Biochemist: What are we starting from?

Structural biologist: A 64-residue minibinder against the arthropod small ribosomal subunit protein eS4. Every structure and outcome here is computed, with no affinity measured.

Biochemist: The target sequence is: MQRLIKVDGEVRTDSNYPAGFMDVITIDNTGEYFRLVYNVKGCFAIHRITAEYKLCKVRRVQVGPKGIPFITTHDGRTIRYPDPLVKVNDTIQLDIATNKIMDFIKFDSGNLWMIIGGCNLGRVGTTINRERYPGSFDIAHVKDALGHLFATRLNNVFIIGKGSKAYISLPRDKGC

The starting binder is: PSPVYEFLEAIVRILEYLKRRNDRSQASLIRRLLRIASQMLKNSDDREGKRKLREARRRYRELA

This is the structural model for those sequences.
């Protein structure tokens, strides 16, 4: 009987495989699951969870061989036959055991977001004003839950909930 | 107990198991997880979590 640590349901032994944001760590001796998230100070926090799923941001929507549609997620996963309404920057709720999309959340203002990069790492809010710069990267002008306005690259904005309801537990401001 | 304490407690149990089997295949992953836990506790007032981190580090040294 094997008692090993899994990251996203897979045993990892490679020293170059980092655990990162939204990853689910499974400790097999008790079937315990833990999720890595950011707190409001931009540091990792960990939560015990009961359901083995993760949120994944859609990076690409493509058509593969034989016209088969697929998406590529922020963590490098490829998922075939996504719902046609799933677009780039949307968030999927992925069942880790089956690699199936359980639900998805549109990248729209009014949905709960978290900043996953830059100097505003870990901030949350619901207000997004997207601005596209031709020939350059996209900028999101956002307002966090405390009313602070800032600009960030669009790729730093990770949708984590529908409206104000989070699909993951958010940490209280402790530690770090 | 705090979420970090629960995480570290599970790490200690797996470290005990791996030591009995002399299995070092996940040592680098465990070191990274302990580093992450250490950062979570750095400016924390979680005394139980810090105590558990010290225990986990001791057992990690015995494995590695």
């Amino acid at each position: 009987m094997q008692r090993l640590i899994k990251v996203d349901g897979e045993v990892r032994t490679d020293s170059n495989y980092p655990a990162g944001f939204m990853d689910v760590i499974t400790i097999d001796n008790t079937g315990e699951y833990f999720r890595l998230v950011y707190n409001v100070k931009g540091c990792f926090a960990i939560h015990r969870i009961t359901a083995e799923y993760k949120l994944c941001k859609v990076r690409r929507v493509q058509v593969g061989p034989k016209g088969i549609p697929f998406i590529t997620t922020h963590d490098g996963r490829t998922i075939r036959y996504p719902d046609p309404l799933v677009k780039v920057n949307d968030t999927i709720q992925l069942d880790i055991a089956t690699n199936k999309i359980m639900d998805f959340i549109k990248f729209d203002s009014g949905n709960l977001w978290m900043i996953i990069g830059g100097c505003n790492l870990g901030r949350v809010g619901t207000t997004i004003n997207r601005e596209r710069y031709p020939g350059s990267f996209d900028i999101a002008h956002v307002k966090d839950a405390l009313g602070h306005l800032f600009a960030t690259r669009l790729n730093n904005v990770f949708i984590i909930g529908k409206g104000s309801k989070a699909y993951i537990s958010l940490p209280r401001d402790k530690g770090c | 107990p705090s979420p970090v304490y629960e995480f570290l407690e599970a790490i200690v149990r797996i470290l005990e198991y791996l030591k009995r089997r002399n299995d070092r295949s996940q040592a680098s992953l465990i070191r990274r997880l302990l580093r992450i836990a250490s950062q979570m506790l750095k400016n924390s007032d979680d005394r139980e979590g810090k105590r558990k981190l010290r225990e986990a580090r001791r057992r990690y040294r015995e494995l590695a």

How does it sit?

Structural biologist: Two helices lie against the target. On the first, F7 packs against target I25, F34 and I46, while E6 and R13 form salt bridges with target R48 and E32. On the second, L29, I30 and L33 gather around target I5, and I36 and M40 meet target F44. This is the current lead, and only swaps predicted to improve the lead are carried forward.

Biochemist: Binder loop residue S25 just grazes target T13. Tell me if S25Y compromises predicted binding.

Structural biologist: No, it stays intact. The tyrosine packs against target Q2 and T13, and nearby contacts reshuffle without a net gain.

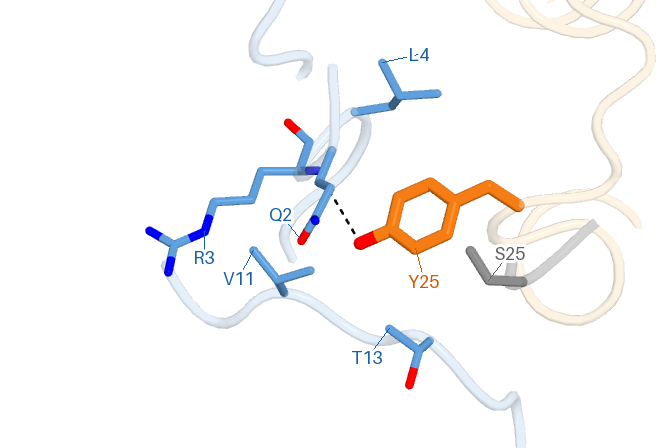
S25Y near target Q2 and T13, with the old side chain gray, the new one orange and target residues blue. Here and below, any dashes link polar atoms that lie close in one sampled model; the text counts only contacts that most of the models share.

Biochemist: Binder I11 rests on target I27. If the current lead acquires I11V, which way would binding move?

Structural biologist: Probably nowhere; the prediction stays flat. The shorter valine loses steady contact with the target, so that touch seems dispensable.

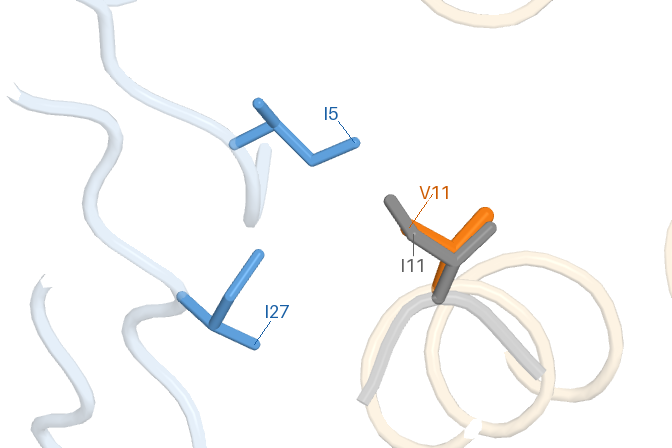
I11V with target I5 and I27.

Biochemist: Binder E6 pairs with target R48, and binder L29 packs against target I5 and V7. Is E6K/L29S an upgrade?

Structural biologist: No, a predicted downgrade, with no reliable placement of the binder. Lysine could repel the arginine and serine gives up hydrophobic surface, but either might be responsible.

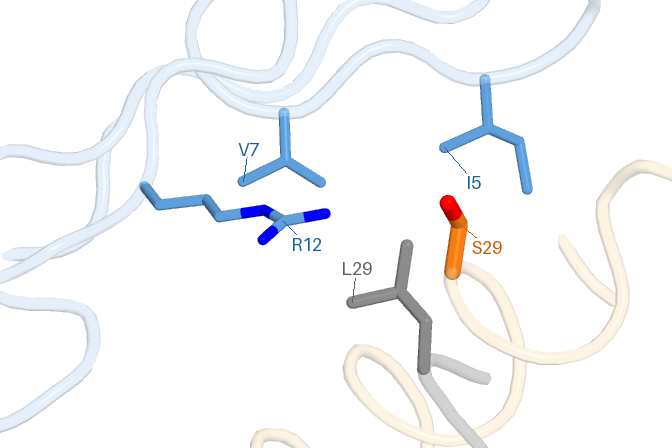
L29S with target I5, V7 and R12.

Biochemist: Binder L33 touches target I5 and I25. Might L33V make this a weaker binder?

Structural biologist: Yes, weaker in the prediction, and its position becomes uncertain. Valine is shorter and less comfortable in a helix, so it may fill this hydrophobic patch poorly.

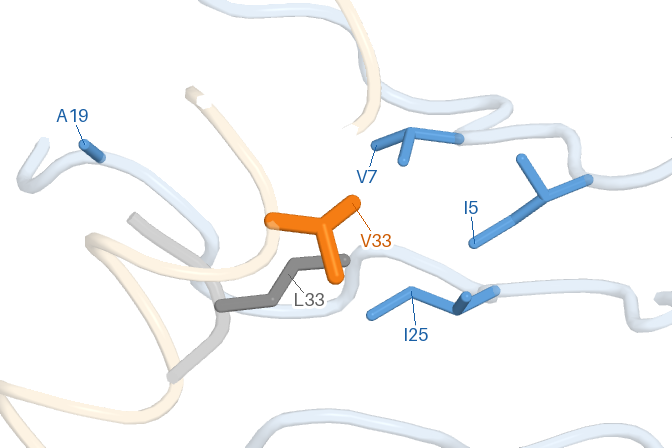
L33V with target I5, V7, A19 and I25.

Biochemist: Binder A10 sits against target I27, and L33 against target I5 and I25. Does A10I/L33F compromise binding?

Structural biologist: Yes, it is predicted to, and no dependable pose emerges. Both side chains grow, so crowding is plausible, though I can't say at which position.

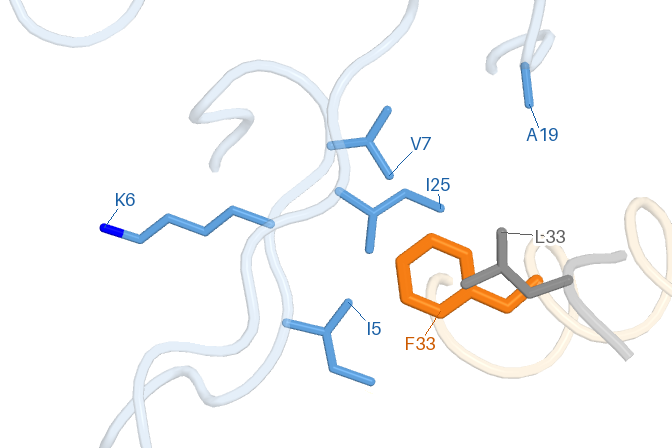
L33F with target I5, V7, A19 and I25.

Biochemist: Binder R13 makes a salt bridge with target E32. Where would R13K take binding?

Structural biologist: Most likely nowhere. Lysine keeps the charge but finds no lasting partner, which suggests the bridge contributes little.

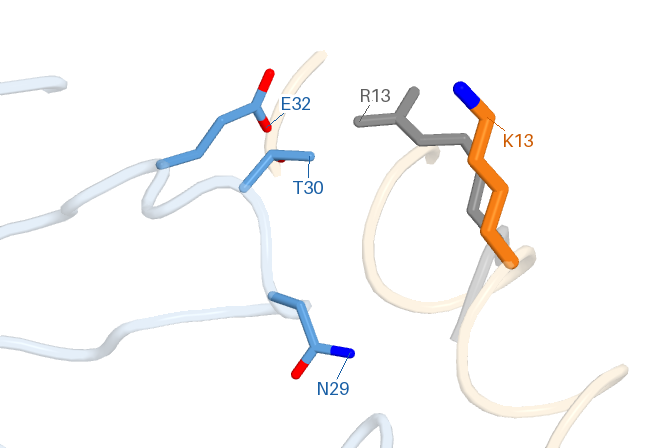
R13K with target N29, T30 and E32.

Biochemist: Binder F7 packs against target I25, F34 and I46, while binder D23 brushes target L4. Is F7E/D23S an upgrade over the current lead?

Structural biologist: No, it is computed as a downgrade, without a trustworthy pose. I suspect the cost of putting a charge among hydrophobic residues, although D23S changes alongside it.

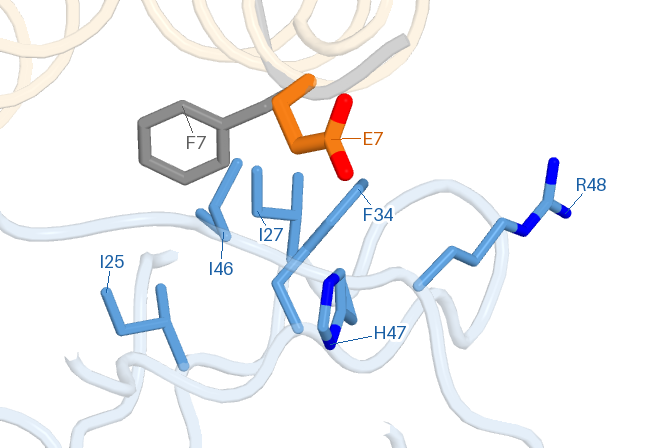
F7E laid onto the earlier design's pose, with target I25, F34 and I46.

Biochemist: Binder Y17 packs against target R3 and hydrogen-bonds to the target's M1 backbone. Binder M40 lies on target F44, A45 and I46. Would Y17D/M40T weaken binding?

Structural biologist: Not weaker; predicted stronger, in fact, so this becomes the current lead. T40 hydrogen-bonds to the backbone of target F44. D17 only skims target R3, whose backbone gains a hydrogen bond from binder R21. Those backbone bonds may explain the gain, but neither swap can take sole credit.

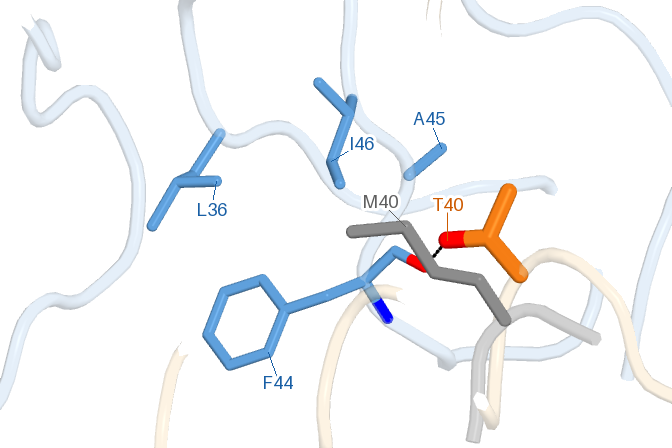
M40T with target L36, F44, A45 and I46.

Biochemist: Binder I36 packs against target L36, F44 and I46. Tell me if I36Y compromises binding.

Structural biologist: No, predicted binding holds level. Tyrosine keeps target L36 and F44 and hydrogen-bonds to the target's A19 backbone, while binder R32 loses its own bond there. It looks like an even trade.

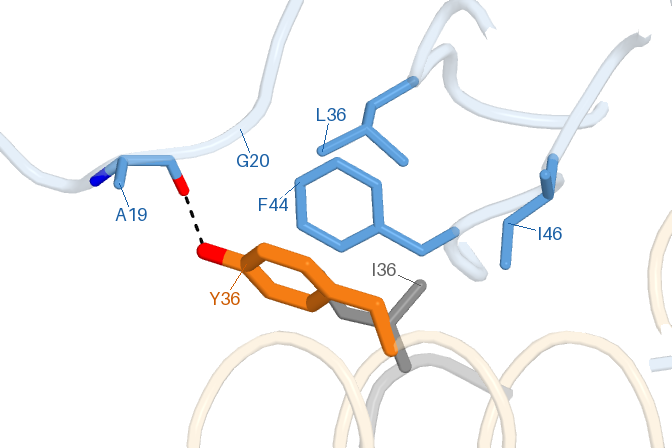
I36Y with target A19, L36, F44 and I46.

Biochemist: Binder K42, in a loop, hardly reaches target C176. Which direction would K42D move binding?

Structural biologist: It is expected to stay flat. The aspartate has no steady target contact, so charge here probably matters little.

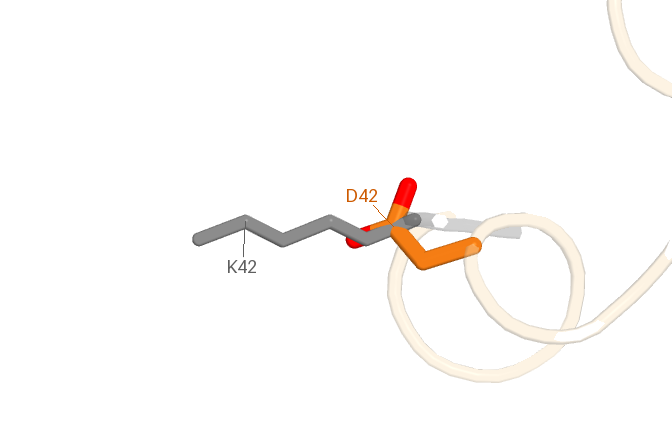
K42D, with no target residue close enough to draw.

Biochemist: Binder F7 now touches target I25, I27, F34 and I46, and binder L33 meets target I5 and I25. Is F7Y/L33R an upgrade?

Structural biologist: No, a large predicted downgrade, and the binder can't be placed with confidence. Both swaps bring polar groups to hydrophobic surfaces, where burying them is probably costly. Their separate effects are unknown.

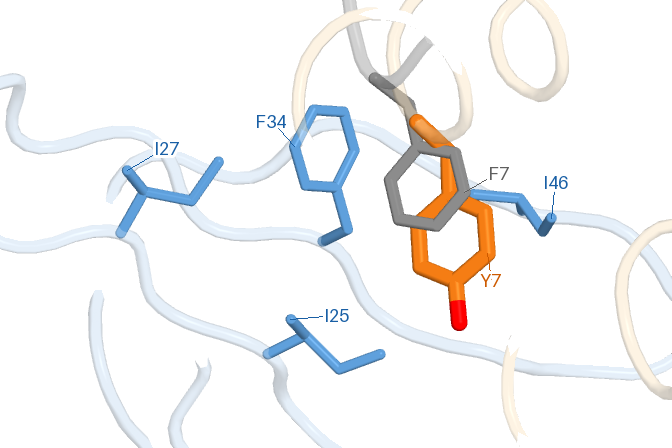
F7Y with target I25, I27, F34 and I46.

Biochemist: Binder L18 grazes target R3 and L4, and binder I36 lies on target L36, F44 and I46. I wonder whether L18V/I36L weakens binding.

Structural biologist: Not weaker, just equivalent in the prediction. V18 has no steady contact, and the new leucine still packs against target L36 and F44. Binder position 36 seems to accept various bulky side chains.

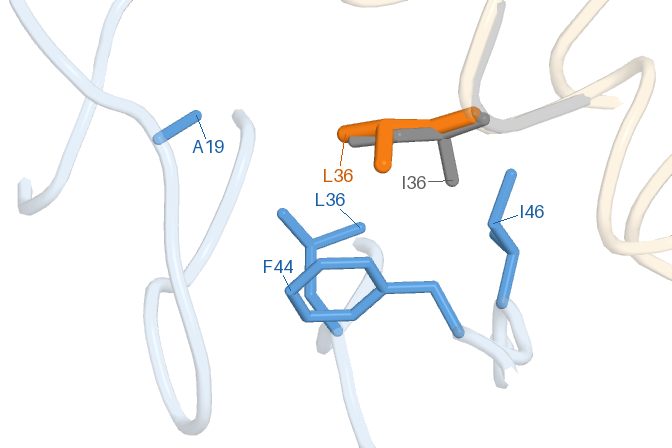
I36L with target A19, L36, F44 and I46.

Biochemist: In the current lead, binder R13 pairs with target D28 but lies near the positive target R3. Binder L29 touches target I5 and V7. Does R13H/L29Y compromise binding?

Structural biologist: Yes, predicted binding drops. H13 hydrogen-bonds to target R3, and Y29 extends its packing to target A19. However, binder I11, Q26 and L33 lose packing against target I27, I5 and I25, respectively. The larger ring at 29 may displace them, though the histidine could contribute.

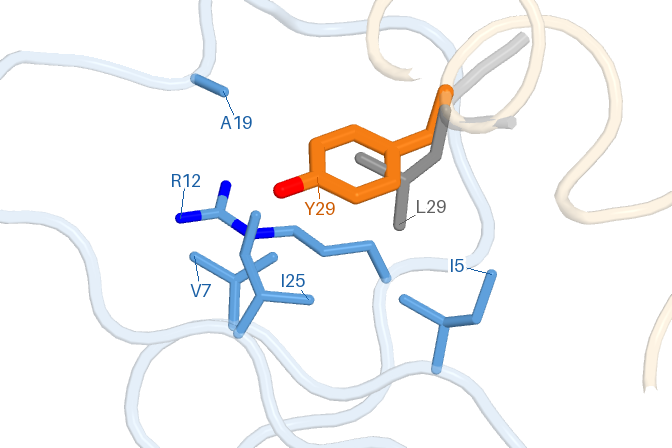
L29Y with target I5, V7, A19 and I25.

Biochemist: Binder F7 occupies its hydrophobic patch, while binder R32 touches target P18 and bonds to the target's A19 backbone. With F7E/R32W, which way would binding go?

Structural biologist: Downward, most likely. W32 packs against target A19, L36 and F44, but E7 retains only target F34, and binder I14, L29 and I36 each lose packing. Removing phenylalanine is a plausible cause, again tangled with another swap.

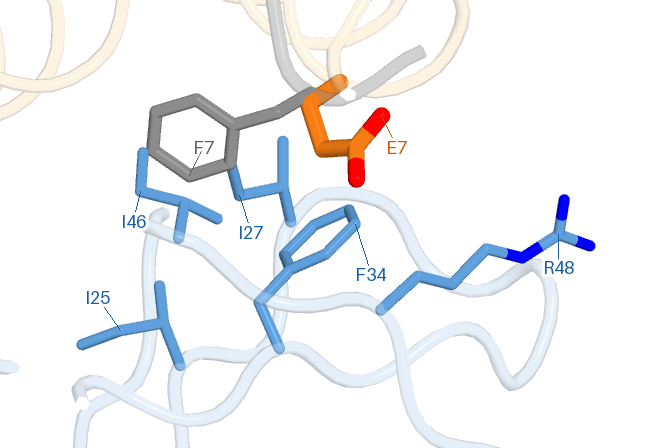
F7E with target I25, I27, F34 and I46.

Biochemist: Binder P3, early in the first helix, makes only glancing contact with target F34, I46 and R48. Is P3E an upgrade?

Structural biologist: Yes, a large predicted upgrade, and it becomes the current lead. E3 packs against and hydrogen-bonds to target H47, and bonds to the backbone of target R48 and R172. Glutamate's reach and ability to accept hydrogen bonds probably outweigh the nearby negative charge of target D173.

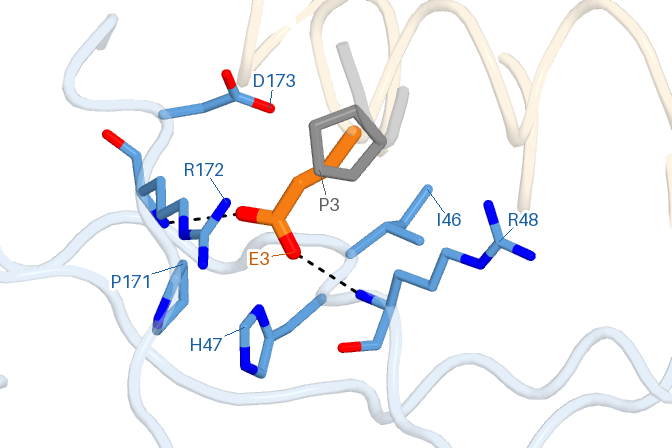
P3E with target H47, R48, R172 and D173.

Biochemist: Binder E6 both packs against and forms a salt bridge with target R48. Might E6W make a weaker binder?

Structural biologist: Yes, far weaker by prediction, with no reliable pose. Tryptophan removes the charge and adds bulk. Together with the design containing E6K, this suggests target R48 prefers an acidic partner.

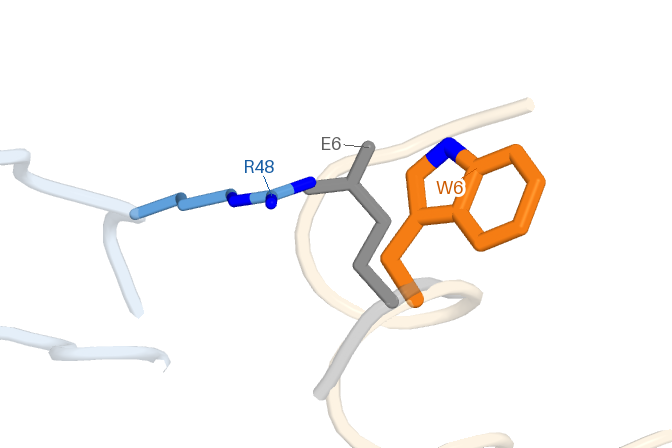
E6W with target R48.

Biochemist: Binder F7 currently packs against target I27, F34 and I46. Tell me if F7L compromises binding.

Structural biologist: Yes, severely in the prediction, and the placement turns uncertain. Since this swap comes alone, it suggests hydrophobicity isn't enough: the patch seems to need phenylalanine's size and flat shape.

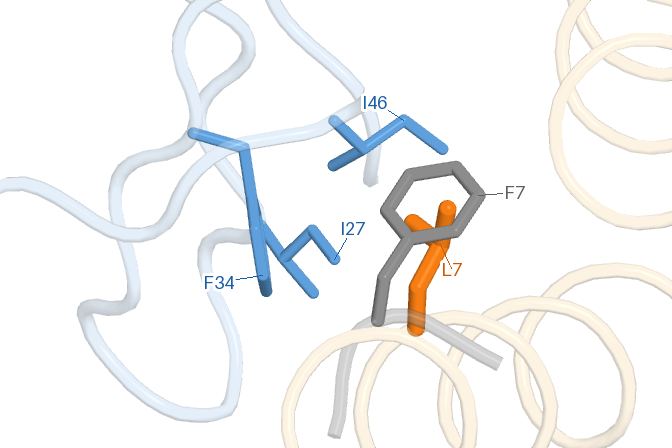
F7L with target I27, F34 and I46.

Biochemist: Binder V4 hydrogen-bonds through its backbone to target D173, and binder I14 packs against target I5 and I27. Where would V4N/I14Y send binding?

Structural biologist: Sharply downward, most likely. Y14 adds packing against target R3 and L4 and a bond to the target's I5 backbone. But N4 has no steady contact, and binder E3 and E6 lose their backbone bond and packing, respectively, with target R48. Either swap could be unseating the start of the helix.

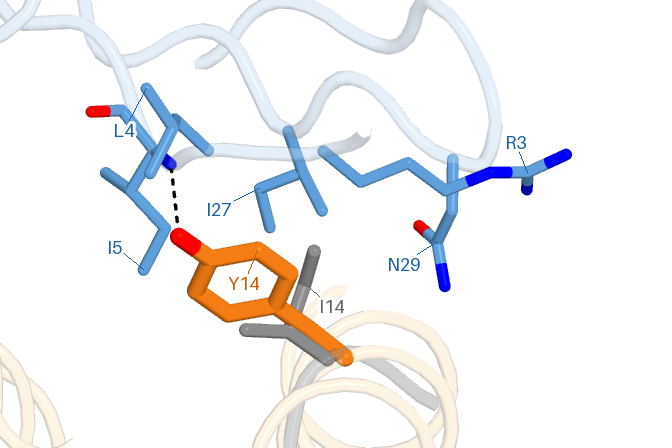
I14Y with target R3, L4, I5 and I27.

Biochemist: Binder R13 now forms salt bridges with target D28 and E32. Is R13D an upgrade over the current lead?

Structural biologist: Yes, a predicted upgrade, and it is kept. D13 forms a salt bridge with target R3 despite lying near the negative target D28, and binder L33 gains packing against target L36. With charges of both signs nearby, target R3 appears to be the more useful partner, consistent with R13K losing the earlier bridge at no evident cost.

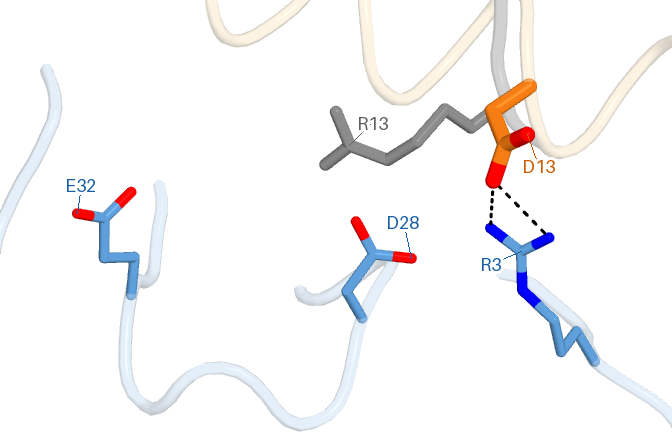
R13D with target R3, D28 and E32.

Biochemist: Which design is best overall?

Structural biologist: That one, carrying P3E/R13D/Y17D/M40T. It is predicted to bind far better than the start, with a confidently modelled interface. Its sequence is: PSEVYEFLEAIVDILEDLKRRNDRSQASLIRRLLRIASQTLKNSDDREGKRKLREARRRYRELA

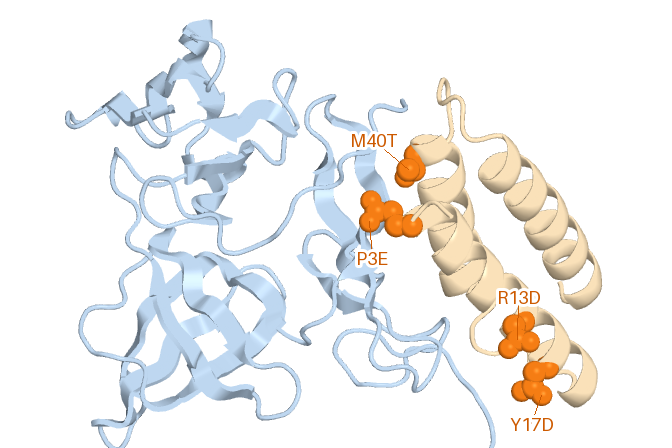
The final complex, with the target pale blue, the binder pale orange and side chains that differ from the start as orange spheres.

Biochemist: So what does this target want from a binder?

Structural biologist: The predictions favor a hydrophobic center with well-placed polar groups around it. At the center, they favor phenylalanine at binder position 7, against target I27, F34 and I46, and leucine at binder position 33, against target I25. Keeping binder A10, I14 and L29 also looks prudent, though they change only in paired swaps.

Around that, they favor acidic binder residues: glutamate at 3 for target H47 and the neighboring backbone, glutamate at 6 for target R48, and aspartate at 13 for target R3. Binder D17 and T40 help as a pair, with the threonine bonding to the target's F44 backbone. Binder positions 11, 18, 25, 36 and 42 tolerate the swaps tried.

The predictions argue against shrinking binder F7 or L33 or giving up the acid at 6 and, less certainly, against adding charge or bulk to the hydrophobic center. New contacts are no guarantee of a gain when established ones are lost.